# Nanobody design against a PqqD family protein

The target is a PqqD family protein from Desulfosarcina ovata.

Target sequence: MSNMAAMRKPSSNQLTRTAALDCVPVKNSRVITRRMENGLVRITYPATQNTWFAKLANVFARKAPDRVFVRKLELDHLGTSVWHMIDARQSVQTIIRHFAAAQQLSSREAEVSVTQFLRELGRRGIIGMRQAP

Starting nanobody, numbered sequentially: QVQLQESGGGLVQAGGSLRLSCAASGRTFRLYAMGWFRQAPGKEREFVAAISSNGSITNYADSVKGRFTISRDNAKNTVYLQMNSLKPEDTAVYYCAASRLLFLTDEYSYWGQGTQVTVSS

Structure prediction before any mutation:
Amino acid sequence: MSNMAAMRKPSSNQLTRTAALDCVPVKNSRVITRRMENGLVRITYPATQNTWFAKLANVFARKAPDRVFVRKLELDHLGTSVWHMIDARQSVQTIIRHFAAAQQLSSREAEVSVTQFLRELGRRGIIGMRQAP
Amino acid sequence: QVQLQESGGGLVQAGGSLRLSCAASGRTFRLYAMGWFRQAPGKEREFVAAISSNGSITNYADSVKGRFTISRDNAKNTVYLQMNSLKPEDTAVYYCAASRLLFLTDEYSYWGQGTQVTVSS
Repeated sequence: MSNMAAMRKPSSNQLTRTAALDCVPVKNSRVITRRMENGLVRITYPATQNTWFAKLANVFARKAPDRVFVRKLELDHLGTSVWHMIDARQSVQTIIRHFAAAQQLSSREAEVSVTQFLRELGRRGIIGMRQAP
Repeated sequence: QVQLQESGGGLVQAGGSLRLSCAASGRTFRLYAMGWFRQAPGKEREFVAAISSNGSITNYADSVKGRFTISRDNAKNTVYLQMNSLKPEDTAVYYCAASRLLFLTDEYSYWGQGTQVTVSS
């Protein structure tokens, strides 16, 4: 298994944005998803709590191990729609286009919402990004 | 991205009613799930009610079920909290909040300034 953290790159203004839109998001196989009774998706994923207090404790006292705990995230109906488009084949740009059409959004509204959503999922390790060929 | 401003707070006698409003400005209000929270002096901020982006799903804290109703009007970029049968325990600053885009429940990223509700006995 590849290390998802090692795949992240610092962004530059235009080139990174264009490259990000051509990337293909991929769901982390270790997260658990369930369709809730209301039809919306709940994602259960591992997280660590790494606060300034924990950092301070590691400097001044015995090193405390990072705690891994389980967090739950529930998606809105719009987020559930985007989640189902993450199929390891469609690029971010393609997902934006389909989302805009499905929800009758402008291109700008769809891009902002989808990219912010995917970035946050990536930050939490729920998805990764594969570069386009 | 979204700025929130609450209104409609005030002083009311126990058993009375108030309706809070939260006006949203900025982008794409209809894409956000919204919530109401409250904080009494010396207490932690607590959840009151939430509503999904299209209004189809609502949740309430047990302490307010049957008395409070959350609603939204996406054409007016406004979310409401109708508070009936108010009790002194409902005295708090009430905050409107917006979720992260496309999330239903997790962390609320945008917060209003709050509006004071005081319920006299």

All structures and binding outcomes here are computational predictions, and none has been measured.

## The edge of the target strand

The first candidate puts serine in place of the nanobody's Ala33, which grazes target Asp76, and phenylalanine in place of Leu104, which lies along target Glu74 to Asp76 and pairs backbones with Glu74. In silico it greatly underperforms the starting design, which remains the template for further substitutions. No reliable pose emerges, so contacts cannot explain why.

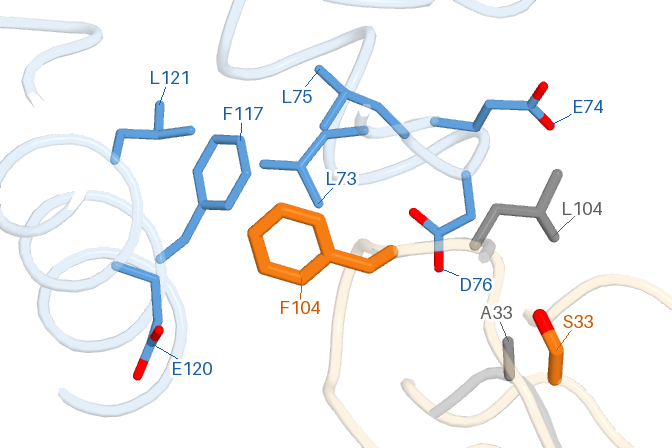
Phenylalanine for Leu104 and serine for Ala33 near target Glu74 and Asp76, with old side chains gray, new ones orange and target residues blue. These views use one predicted model apiece and draw its polar contacts as dashes; a bond that most other predictions lack is treated as absent in the text.

Next come threonine in place of Ser53, serine in place of Asn54 and glutamate in place of Asp106. Ser53 hydrogen-bonds to target Asp76 and His77, Asn54 rests on that histidine, and Asp106 forms a salt bridge with target Arg124. This candidate underperforms by a wide margin. Although each substitution is conservative, together they leave the binding mode uncertain.

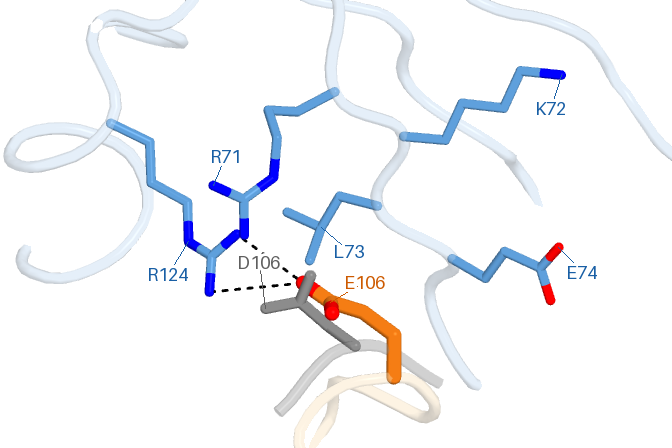
Glutamate for Asp106 near target Leu73 and Arg124.

Serine in place of Ala33 returns, with threonine in place of Ser99, which lacks a stable contact, and asparagine in place of Thr105, which hydrogen-bonds to target Glu74. The candidate outperforms the template in silico, and all three substitutions carry forward. Asn105 keeps the bond and adds packing against Glu74, a plausible but unisolated source of the gain.

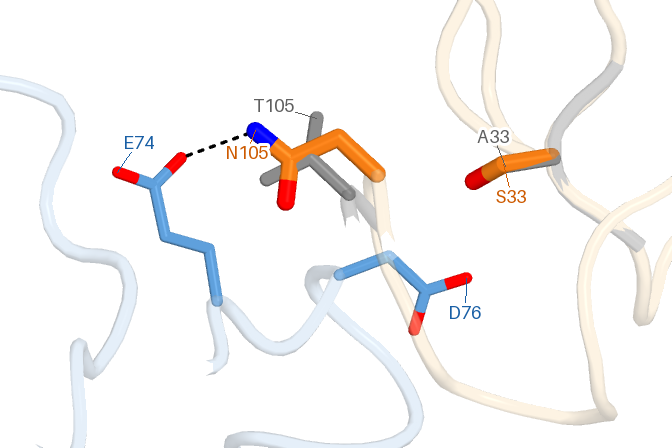
Asparagine for Thr105 and serine for Ala33 beside target Glu74 and Asp76.

The following candidate has tryptophan in place of Leu31, which touches target Leu105, leucine in place of Phe103, and valine in place of the strand-pairing Leu104. Phe103 covers target Leu73, Leu75, Phe117, Glu120 and Leu121. The result underperforms heavily, with no dependable pose to show which change matters.

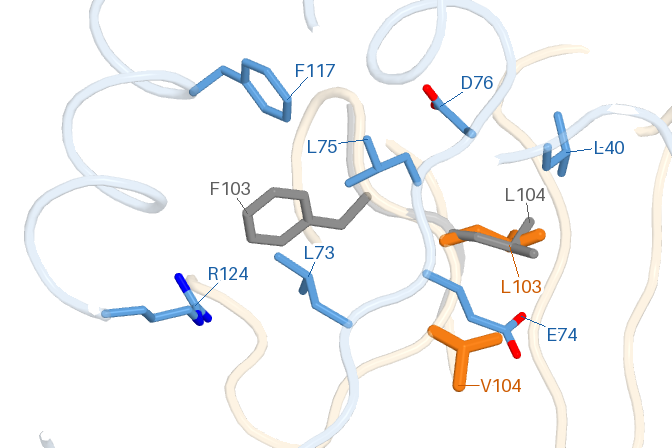
Leucine for Phe103 and valine for Leu104 near target Leu73, Glu74 and Phe117.

## The CDR1 and CDR2 flanks

Aspartate goes in place of Arg27, which leans on target Val112, and glycine in place of Ile57, which meets target Asn38 and Leu40. This pair outperforms in silico and becomes the template. Neither new residue holds a contact, but the nanobody shifts. Its Leu101 now pairs backbones with target Asp76 and reaches target Leu78, while its Arg100 loses a salt bridge to target Glu120. The benefit may come indirectly from this reseating of CDR3.

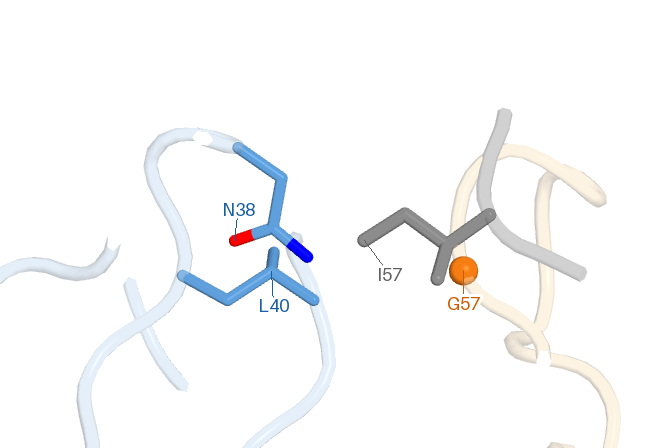
Glycine for Ile57 beside target Asn38 and Leu40.

Another candidate carries phenylalanine in place of Leu31, arginine in place of Ser53 and histidine in place of Tyr110. The old residues respectively touch target Leu105, bond to target Asp76 and His77, and brush target Gln116. It underperforms severely and cannot be placed with confidence. Crowding by the long arginine is one possible cause.

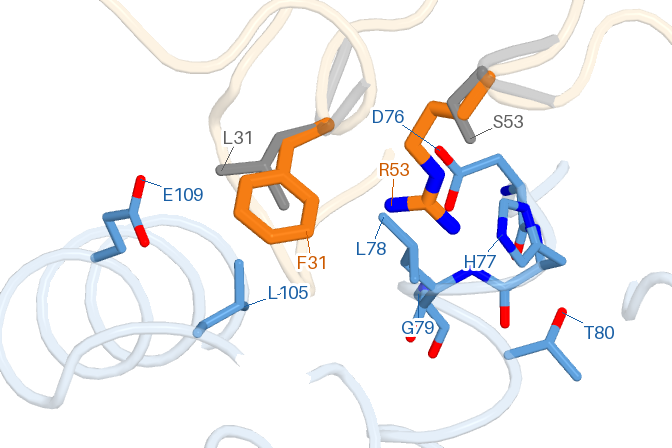
Arginine for Ser53 and phenylalanine for Leu31, overlaid on the template's pose near target Asp76, His77 and Leu105.

## The hydrophobic pocket and the neighboring helix

Aspartate in place of Leu31, still against target Leu105, is paired with serine in place of Leu101, which occupies a pocket formed by target Leu78, Gly79, Phe99, Ser113 and Phe117. In silico the pair greatly underperforms. No trustworthy pose remains, probably because two nonpolar contacts have been traded for side chains that prefer water.

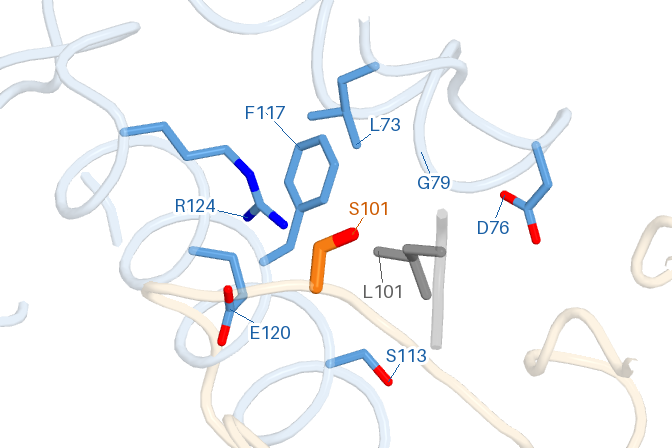
Serine for Leu101, overlaid on the template's pose near target Gly79, Ser113 and Phe117.

Asparagine then goes in place of Thr28, a hydrogen-bond partner of target Glu109, and histidine in place of Leu102, which touches target Leu73 and Phe117. The candidate underperforms the template. Asn28 preserves the bond, while His102 moves into the pocket and pairs backbones with target Asp76 without reaching Phe99. Its polar ring may suit that greasy lining poorly.

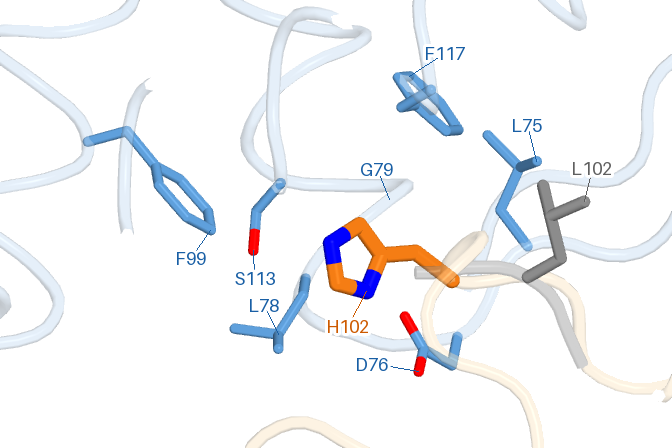
Histidine for Leu102 among target Asp76, Leu78 and Phe117.

The next set is serine in place of Asn54, which rests on target His77, histidine in place of the pocket residue Leu101, and serine in place of Leu104, which lies against target Glu74. It underperforms by a large margin and yields no settled pose. Losing two hydrophobic CDR3 side chains is a likely contributor.

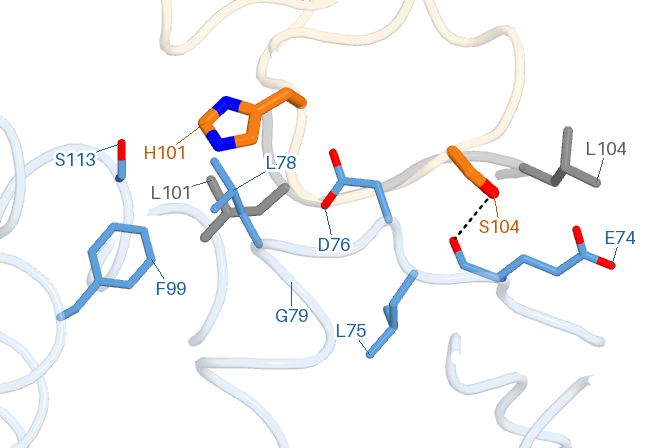
Histidine for Leu101 and serine for Leu104 near target Glu74, Leu78 and Phe99.

Aspartate in place of Ser53, the partner of target Asp76 and His77, comes with phenylalanine in place of both Leu102, on target Leu73 and Phe117, and Leu104, on target Glu74. This candidate outperforms in silico and is the new template.

Phe102 takes over the pocket from Leu101, along with the backbone bond to target Asp76. Phe104 keeps its strand pairing and spreads onto target Leu40, Leu75 and Asp76. Asp53 hydrogen-bonds to the backbone of target His77 and Leu78 at the start of a helix, where exposed amide groups suit a carboxylate, which may offset repulsion from target Asp76. Any of the three could contribute. Ser33 and Phe104, unfavorable as a pair in the starting design, now coexist, so context appears to matter.

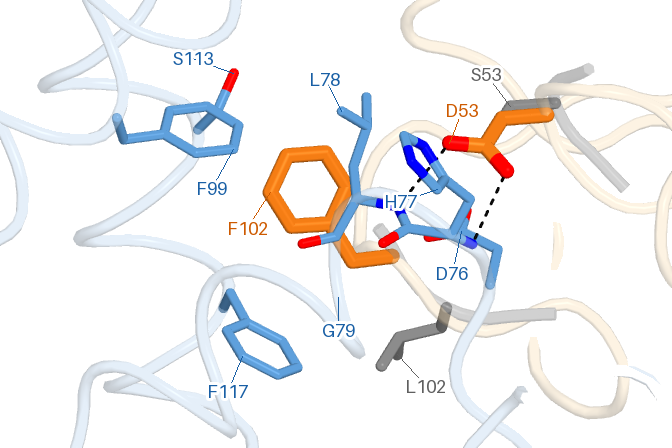
Phenylalanine for Leu102 and aspartate for Ser53 with target His77, Leu78, Phe99 and Phe117.

Within CDR3, isoleucine goes in place of Leu101, now only skimming the target, threonine in place of the pocket-filling Phe102, and leucine in place of Phe104 on the target strand. The combination underperforms sharply. Ile101 takes the backbone bond to target Asp76 but packs only against Phe117, while Thr102 and Leu104 pack only against target Leu73 and Glu74, respectively. A largely vacated pocket and lost pairing with Glu74 probably explain the drop.

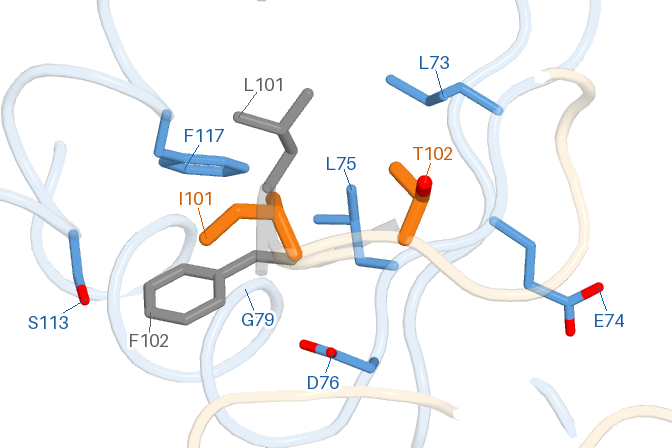
Threonine for Phe102 and isoleucine for Leu101 near target Leu73, Asp76 and Phe117.

Asparagine in place of Asp27, which has no lasting contact, accompanies lysine in place of Asp53 at the start of the target helix. In silico this greatly underperforms, and no credible pose is found. Lysine cannot accept hydrogen bonds from backbone amides, making it the likelier cause.

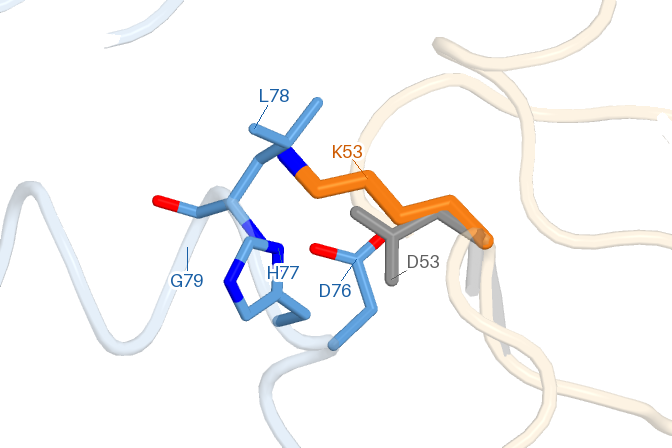
Lysine for Asp53, overlaid on the template's pose by target Asp76, His77 and Leu78.

Proline goes in place of Ser56, whose backbone bonds to target Asn38, and tyrosine in place of Phe102 in the pocket. The candidate underperforms. Pro56 loses that bond, Tyr102 moves out toward target Leu73, Leu75 and Glu120, and Phe104 loses its backbone pairing. The pocket may have no room or partner for the added hydroxyl.

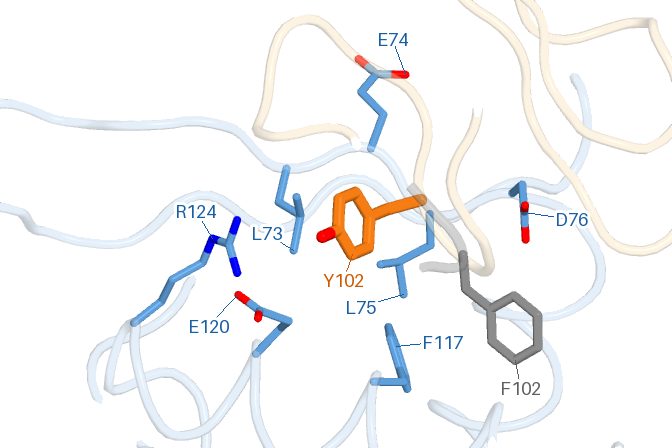
Tyrosine for Phe102 near target Leu73, Leu75, Phe117 and Glu120.

Lysine in place of the pocket's Phe102 comes with tryptophan in place of Ser52, which touches target Asp76, and serine in place of Arg100, which bonds to target Ser113. This set underperforms substantially. Trp52 reaches target Leu40, Ser100 bonds to target Gln116, and Lys102 bonds to Ser113 inside the pocket but misses Phe99. Burying a charge probably costs more than these contacts return, and Asp53 also loses one bond to the target helix.

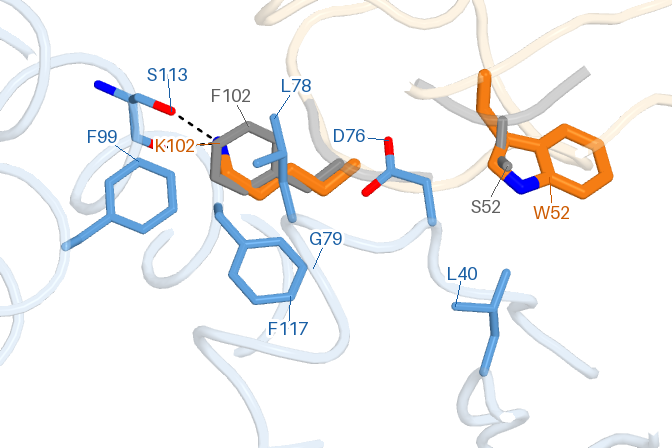
Lysine for Phe102 and tryptophan for Ser52 with target Leu40, Asp76, Ser113 and Phe117.

## The rim of the site

Aspartate goes in place of Gly57, which grazes target Asn38 and Leu40, histidine in place of Arg100, bonded to target Ser113, and leucine in place of Phe103, on the patch around target Leu73. In silico the candidate is about level with the template, which is retained. Asp57 bonds to target Asn38, His100 meets target Gln116 and Glu120, and Leu103 keeps only target Leu73 and Phe117. Gains and losses may cancel.

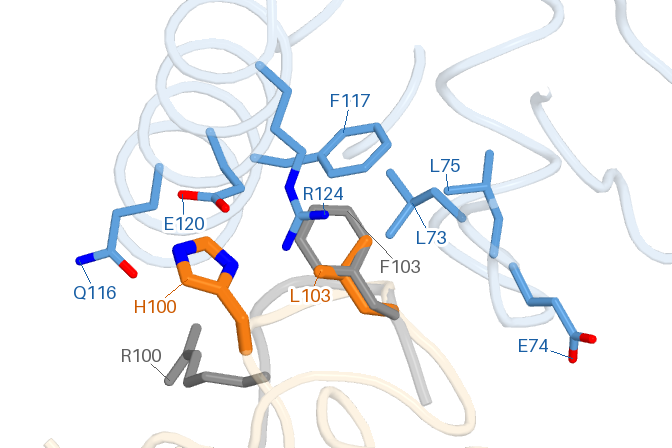
Leucine for Phe103 and histidine for Arg100 near target Leu73, Gln116, Phe117 and Glu120.

Valine in place of Ser56, bonded to target Asn38, joins glutamate in place of Leu101, which brushes target Gln116, Phe117 and Glu120, and proline in place of Asp106, the partner of target Arg124. The candidate underperforms drastically, without a reliable pose. Removing the salt bridge, constraining the loop or placing an acid near target Glu120 could each be responsible.

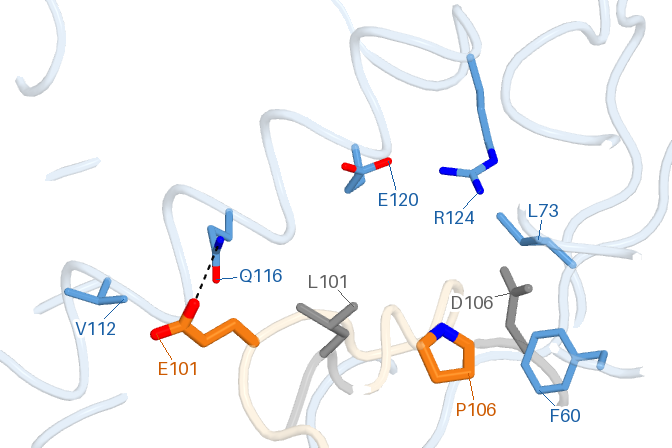
Glutamate for Leu101 and proline for Asp106 near target Glu120 and Arg124.

## The whole interface

The best design is the template that introduces Asp53, Phe102 and Phe104, having inherited Asp27, Ser33, Gly57, Thr99 and Asn105. It far outperforms the starting nanobody in silico, and its interface is predicted with confidence.

Final sequence: QVQLQESGGGLVQAGGSLRLSCAASGDTFRLYSMGWFRQAPGKEREFVAAISDNGSGTNYADSVKGRFTISRDNAKNTVYLQMNSLKPEDTAVYYCAATRLFFFNDEYSYWGQGTQVTVSS

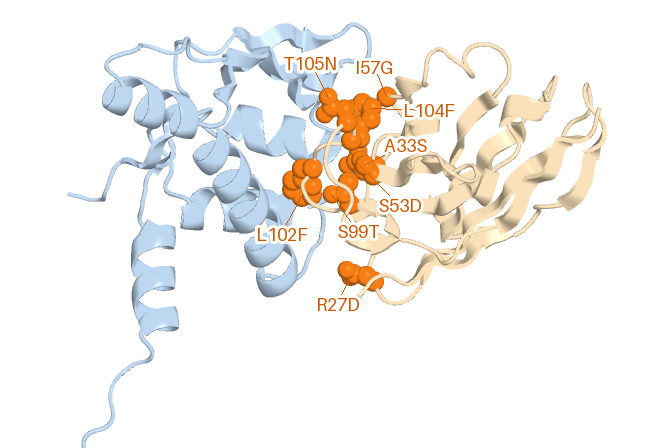
The final complex, with the target pale blue, the nanobody pale orange and side chains that differ from the start as orange spheres.

The predictions favor a CDR3 that pairs backbones with target Glu74 and Asp76 and fills the pocket between target Leu78, Phe99 and Phe117 with a hydrophobic side chain, best represented here by Phe102. Nonpolar residues at nanobody positions 103 and 104 extend that surface, with phenylalanine covering the most and leucine at 103 tolerated in one combination. Around this core, they favor Asp53 at the start of the target helix, Asn105 along the strand and Asp106 opposite target Arg124.

They disfavor polar or charged residues in the pocket, long basic residues at nanobody position 53, and every tested combination that replaces the nanobody's Leu31 or Asp106. Because substitutions always come in groups, each preference for a single position remains an inference.